Client: My target is an Immunity protein 63 domain-containing protein from Flavobacteriaceae: MDILEIEKIIKNFSDLSFIGLSFKLPVYTEGDFYIIGVDYEDKIGVNHSNHSVYSLSESILFINSSLNQLLDCLLFFTKNFDFQEEYSDTLRSEKLKTIKSHFLKIDTPCLDSNTWWSYILEQVEEGIL

My starting binder is an antibody Fv: VH: EVQLVQSGAEVKKPGASVKVSCKASGYRFLLQALHWVRQAPGQGLEWIGGINPRESKAFYRRKFQGRVTMTADTSTSTVYMELSSLRSEDTAVYYCARLDVSPKAFEYWGQGTLVTVSS VL: DVQVTQSPSSLSASVGDRVTITCRSSESIDDDRDGNYFSWYLHKPGKAPQLLIYEISSLASGVPDRFSGSGSGTDFTLTISSLQPEDFATYYCQQKYGGVSTFGQGTKVEIK

The predicted pose of the binder on its target:
Amino acid sequence: MDILEIEKIIKNFSDLSFIGLSFKLPVYTEGDFYIIGVDYEDKIGVNHSNHSVYSLSESILFINSSLNQLLDCLLFFTKNFDFQEEYSDTLRSEKLKTIKSHFLKIDTPCLDSNTWWSYILEQVEEGIL
Amino acid sequence: EVQLVQSGAEVKKPGASVKVSCKASGYRFLLQALHWVRQAPGQGLEWIGGINPRESKAFYRRKFQGRVTMTADTSTSTVYMELSSLRSEDTAVYYCARLDVSPKAFEYWGQGTLVTVSS
Amino acid sequence: DVQVTQSPSSLSASVGDRVTITCRSSESIDDDRDGNYFSWYLHKPGKAPQLLIYEISSLASGVPDRFSGSGSGTDFTLTISSLQPEDFATYYCQQKYGGVSTFGQGTKVEIK
């Protein structure tokens, strides 16, 4: 997986925004990562060796096993959850069960403990996102 | 090492406002909510509310709705709680605490900030 | 809002005694995946609260195993199997339901 393949993939999603996460062109190399975007001040990178996607700061936080799996998760989430909507606690929990079930089919590791998605989904579960 | 360091003690008159800060370090600030809990003299712990620093989205216990404002500054990894229209009953030690994902509880607490409201 | 009633409000006990503190919640937490978790804290004057038990019965890191938690539905219990001198403190239960946290009123444990 090289930089040109990554740019081709994210070019079709350059307008996607997810609560601070956005993709940026051009893709560039920094250390062991291709930098493909940001989540607020954190860089989003694809590891050169394993092609997994990470949030990069003073520490490295796993997001998804591949860029395509990240995109699938983002598309499914945004199709099934609206941050502008005020859901009841019951409905919010039901929607999250659906999202988590689908995420496990897309990329089981993305819901392991201490992953980027585990933090995001916990905040949504608590009603604070 | 996770640390929550709060601003110093405050003395205020009734009707004034107070703003207490909580500076977080040792973890990624945007990943976890910070909450505020107080204890008045001779009383128990009372949850005030919390803030999600990612969206600066705050939520408050109904009792405090309209008097409390929580904000976050991601550039300094700091959360603020402002309580207005102070009464003598607001005299308390105010704690910030991090809501963890695992364990799902308040494992990390600030040192506390004494706010005294007196005539 | 969720209400949590803790009892007793205070107790006196001797070193070595078995101590039991109870909490009753107005909302059930039978579904732990909803963020409706129940925890126990110890609080001593001049110090920040300390987590003892999370998720009803899980022991927090560094906490002695003489502390245990149990319960389901609306009824929850903290047990200290053999009270030690350092265990005099005020104990609080806490329920999290949705985004709202509620503490019990506290139980002051005094060592005779």

What does the site look like?

Consultant: It mixes acidic residues, including D39, D42 and E126, with nonpolar surface from I19, Y40, L61, Y119 and I128. Target residues have no prefix, H: and L: mark the binder's heavy and light chains, and numbering is sequential along each chain. H:R28 forms a salt bridge with D42, H:R54 with D39, and L:K96 with E126. All complexes here are modelled, so structures and binding outcomes alike are predictions, not measurements.

Client: Compare each mutant with the parent, the best design so far. Which way does binding move with H:A33I and H:R54V?

Consultant: It is predicted to deteriorate. H:A33 only grazes I128, but H:R54, in CDR-H2, pairs with D39 and lies against I19, Y40, I120 and L129. Valine lacks that charge and reach, though the mutant cannot be placed reliably and either mutation could be responsible.

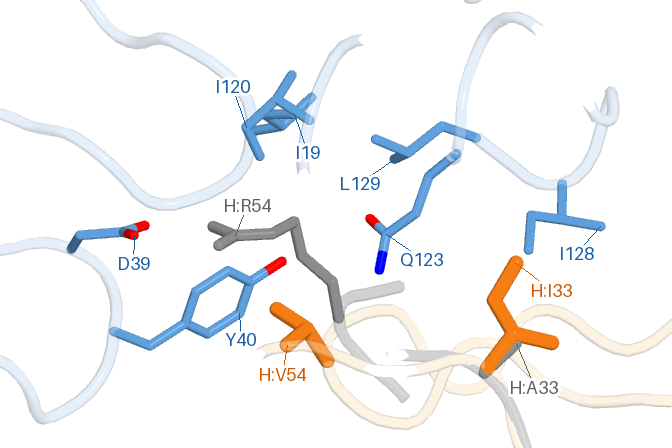
H:R54V and H:A33I overlaid on the parent's pose near D39, Y40 and I128, with old side chains gray, new ones orange and target residues blue. These views use one predicted model apiece and draw its polar contacts as dashes; the description keeps to bonds found in a majority of the models.

Client: Weaker or stronger with H:L31W?

Consultant: Weaker, by prediction. This CDR-H1 leucine rests against L61 and Y119, its backbone hydrogen-bonded to Q123. Tryptophan may be too bulky there, but no dependable pose confirms it.

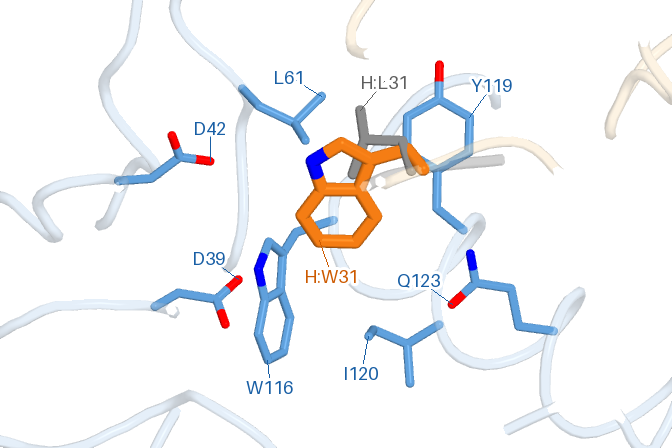
H:L31W beside L61, Y119 and Q123.

Client: In which direction does H:R54K shift affinity?

Consultant: Predicted affinity drops, and the binder's placement becomes uncertain. Lysine keeps the positive charge, suggesting that arginine's flat, hydrogen-bonding guanidinium group also matters beside D39.

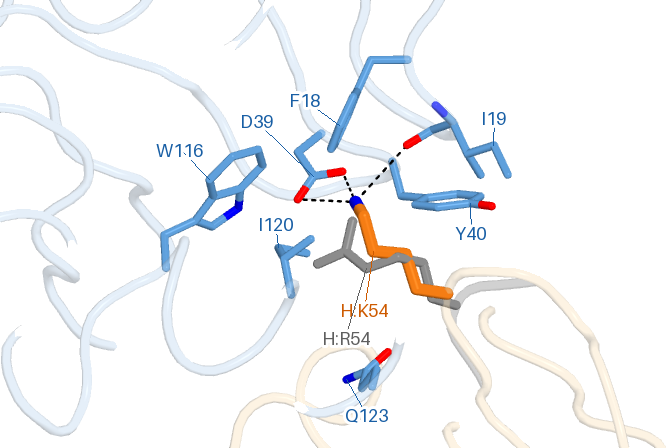
H:R54K near I19, D39 and Y40.

Client: Is H:L99Q harmful or helpful?

Consultant: Very helpful in the predictions, so this mutant becomes the parent. The CDR-H3 leucine hardly meets E126, whereas glutamine hydrogen-bonds to it; an amide plausibly suits that carboxylate better than a hydrocarbon does. Elsewhere, framework residue H:T74 gains contact with Y40, while H:Q32 loses its packing against Y119.

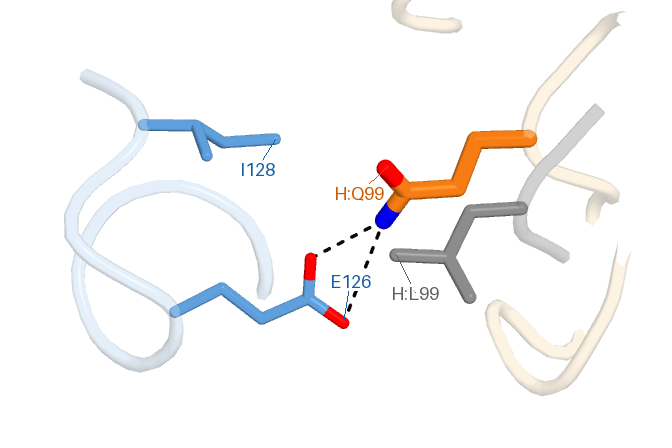
H:L99Q beside E126 and I128.

Client: Is binding lower or higher after H:R28Y with L:G98L?

Consultant: Lower, as modelled. In CDR-H1, tyrosine contacts S59, L61 and Y119 but gives up arginine's salt bridge to D42 and hydrogen bonds to S55. The new CDR-L3 leucine merely brushes D89, R92, E125 and E126. The lost bridge is a plausible cause, although neither mutation is isolated.

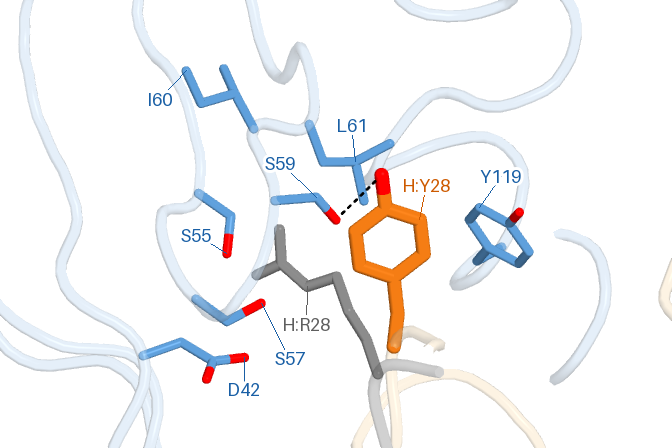
H:R28Y near D42, S55, S59 and L61.

Client: What do H:E55F and L:S58N mean for target engagement?

Consultant: Much weaker engagement is expected. H:E55, in CDR-H2, touches I19 and hydrogen-bonds to Y40; phenylalanine keeps no stable contact. The binder shifts, and H:F59 leaves I128. Neither L:S58 nor L:N58 engages the target steadily, though an indirect effect remains possible.

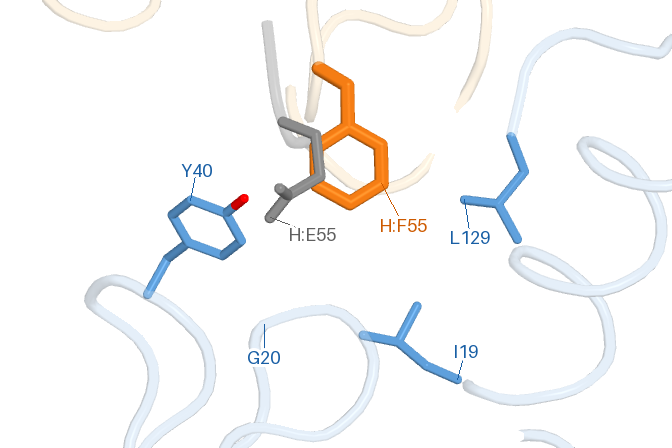
H:E55F with I19, Y40 and L129.

Client: How does binding change with H:Q32Y and L:G98Y?

Consultant: Predicted binding improves, and both mutations carry forward. Each tyrosine replaces a residue that scarcely reaches the target. H:Y32 lies against Y119 and hydrogen-bonds to it, while L:Y98 covers D89 and E126, although L:Y37 loses its E126 contact. The rings may fill spare room, but their contributions cannot be separated.

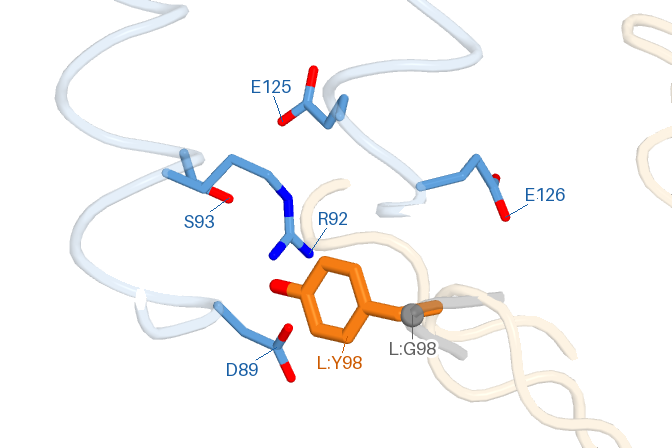
L:G98Y near D89 and E126.

Client: Is the binder weaker or stronger with H:L30F and H:Q99L?

Consultant: Far weaker, by prediction. In CDR-H1, phenylalanine keeps leucine's Y40 contact but trades D39 for D42. H:L99 touches E126 without the hydrogen bond, and H:T74 loses Y40 and E41. Reversing the earlier glutamine gain probably hurts, leaving the effect of H:L30F unclear.

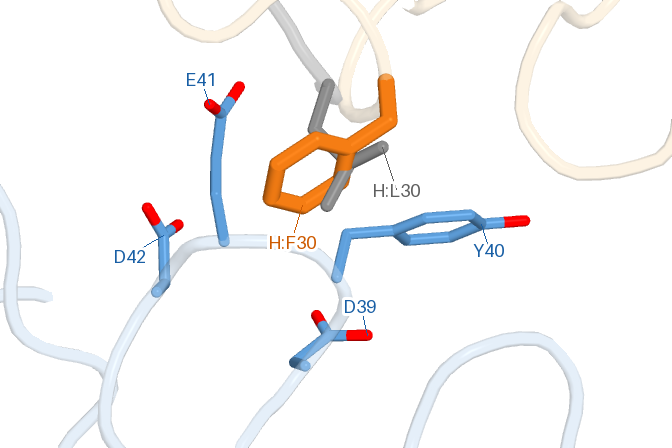
H:L30F beside D39, Y40 and D42.

Client: Where does affinity go with H:R28N and L:Y98V?

Consultant: Downward, as computed. Asparagine hydrogen-bonds to D42 and S57 but lacks the salt bridge and L61 packing. Valine retains D89 and loses E126. Both shorter side chains give something up, so either may contribute.

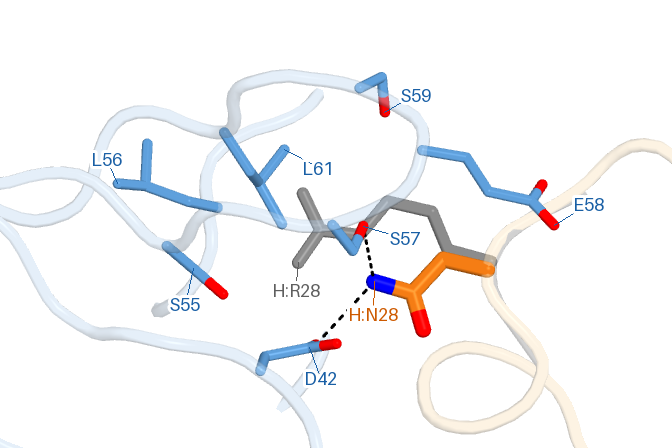
H:R28N near D42, S57 and L61.

Client: Does L:F38L help or harm?

Consultant: Apparently neither: predicted binding is about the same, and the parent stays. This CDR-L1 position makes no lasting target contact with either side chain.

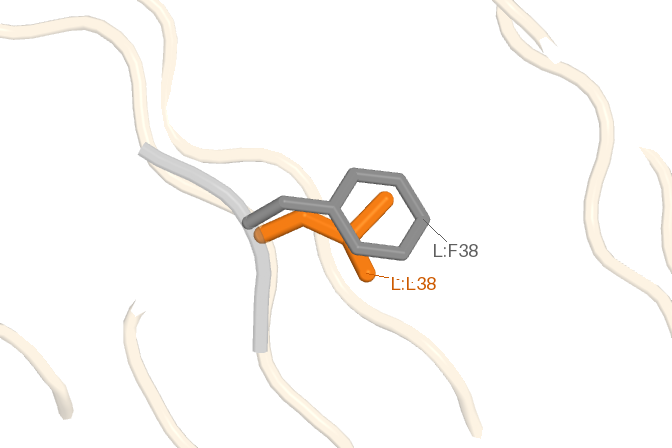
L:F38L, with no target residue close enough to draw.

Client: Is binding lower or higher with H:R54Y and H:K104N?

Consultant: Much lower in the predictions. The parent's H:R54 pairs with D39, and H:K104, in CDR-H3, with E122. Neutral replacements cannot form those salt bridges, a likely cost, though no trustworthy pose emerges.

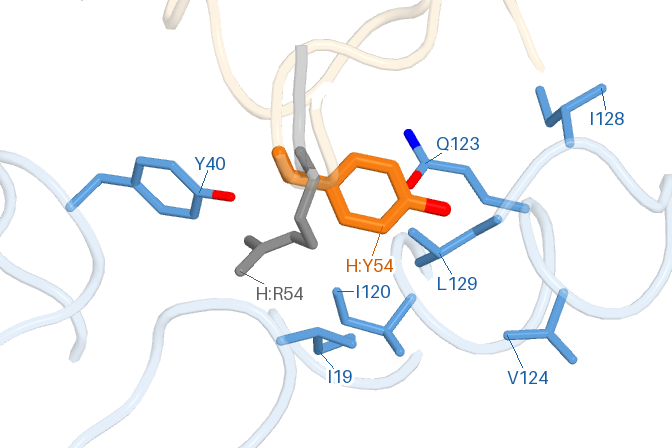
H:R54Y overlaid on the parent's pose near I19, Y40 and I120.

Client: What follows for engagement from H:R54M and H:F59L?

Consultant: It is expected to be far weaker. Methionine is long and flexible but offers D39 no charge, and leucine removes the CDR-H2 ring resting on I128. Without a reliable pose, both explanations are tentative.

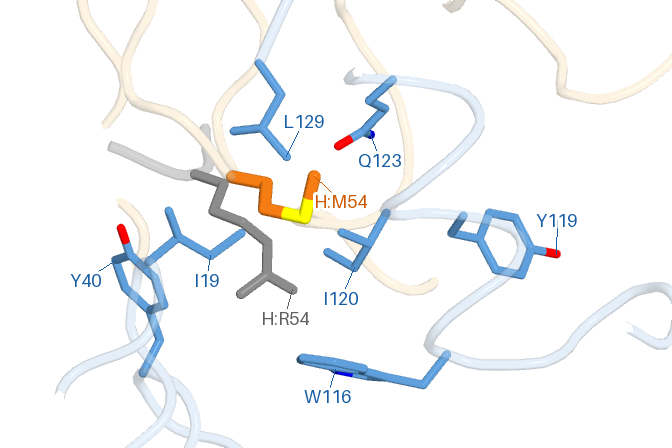
H:R54M overlaid on the parent's pose near I19, Y40 and L129.

Client: Does binding change with H:P103T and L:F38L?

Consultant: It is predicted to improve, and both join the parent. Neither position holds a steady target contact before or after. However, neighbouring H:K104 gains a salt bridge to E126, while H:Y32 loses its hydrogen bond to Y119. Since L:F38L alone is neutral, replacing proline may let CDR-H3 settle differently, though a joint effect is possible.

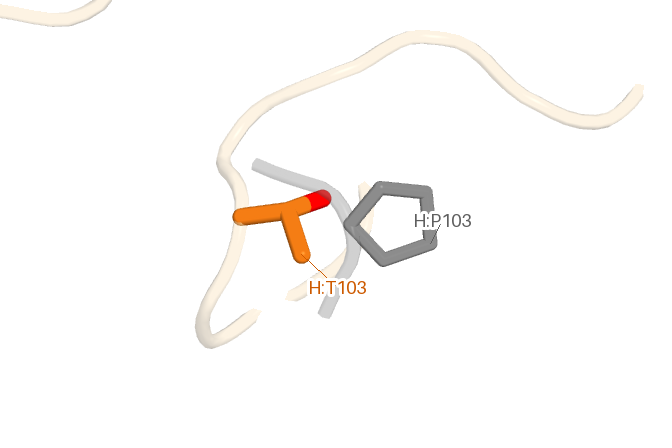
H:P103T, with no target residue within drawing range.

Client: Weaker or stronger with H:L31M?

Consultant: Neither, as modelled, so leucine stays. Methionine preserves the L61, Y119 and Q123 contacts and adds W116. Its flexibility may let it fit where tryptophan seems not to, but the extra contact brings no clear benefit.

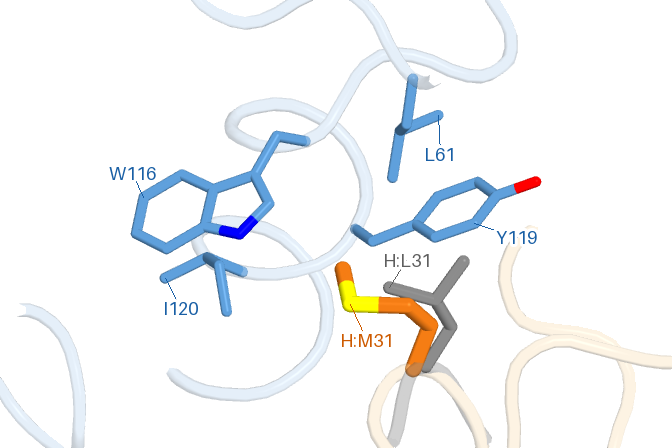
H:L31M beside L61, W116 and Y119.

Client: Which way do H:L30K and H:R54F shift affinity?

Consultant: Predicted affinity falls sharply. Lysine replaces a leucine lying against D39 and Y40, while phenylalanine cannot reproduce arginine's bridge to D39 or its hydrogen bond to the I19 backbone. The mutant's placement is too uncertain to divide the blame.

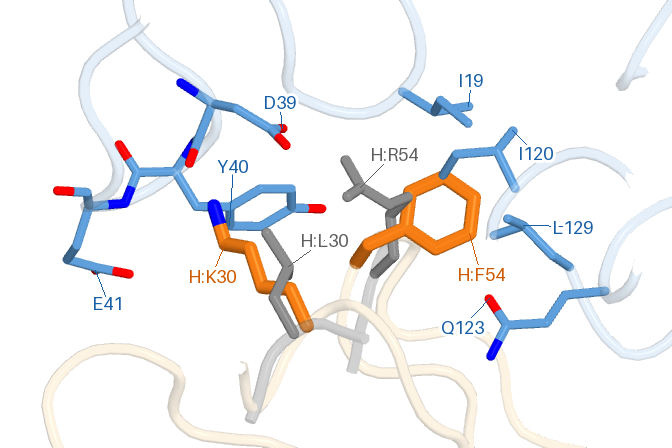
H:R54F and H:L30K overlaid on the parent's pose near I19, D39 and Y40.

Client: Is H:R54F with H:K104N harmful or helpful?

Consultant: Very harmful, by prediction. Their salt bridges to D39, E122 and E126 disappear, and the binder sits differently: phenylalanine meets F33, N47, Y54 and I60, while asparagine just skims H48. These contacts apparently fail to compensate.

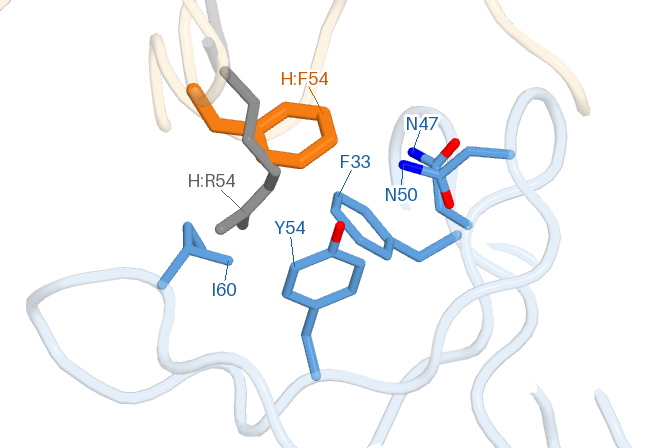
H:R54F near F33, N47, Y54 and I60, with the parent overlaid on the new pose.

Client: Which design ranks best overall?

Consultant: The one carrying H:Q32Y, H:L99Q, H:P103T, L:F38L and L:G98Y: VH: EVQLVQSGAEVKKPGASVKVSCKASGYRFLLYALHWVRQAPGQGLEWIGGINPRESKAFYRRKFQGRVTMTADTSTSTVYMELSSLRSEDTAVYYCARQDVSTKAFEYWGQGTLVTVSS VL: DVQVTQSPSSLSASVGDRVTITCRSSESIDDDRDGNYLSWYLHKPGKAPQLLIYEISSLASGVPDRFSGSGSGTDFTLTISSLQPEDFATYYCQQKYYGVSTFGQGTKVEIK

Its predicted binding is far better than the starting binder's, and its interface is modelled with confidence.

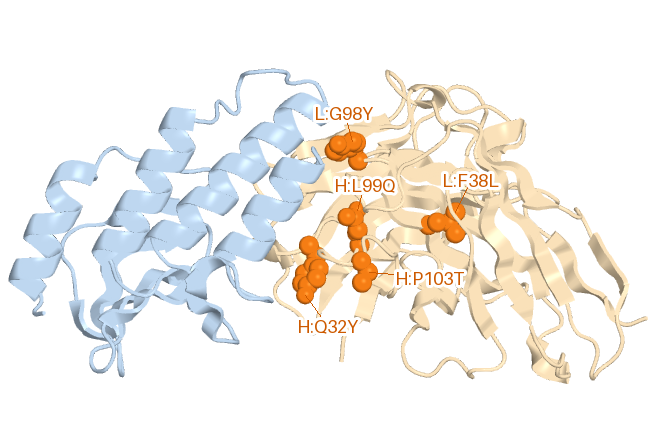
The whole final complex, target pale blue and binder pale orange, with side chains that differ from the start as orange spheres.

Client: What does this target want from a binder?

Consultant: The predictions favor positive charges and hydrogen-bond donors facing its acids: H:R54 at D39, H:R28 at D42, H:K104 at E122 and E126, and H:Q99 and L:K96 at E126. Single mutations support H:R54 and H:Q99 most directly.

Around these, they favor leucine or methionine at H:31 against L61 and Y119, H:E55 hydrogen-bonding to Y40, and the tyrosine pair H:Y32 and L:Y98. H:T103, accompanied by L:L38, seems to help indirectly.

They disfavor replacing H:R54, even with lysine, putting tryptophan at H:31, or facing E126 with leucine at H:99. Mutants that remove the charge of H:R28, H:E55 or H:K104 also fare worse, though each carries another mutation that may share the cost.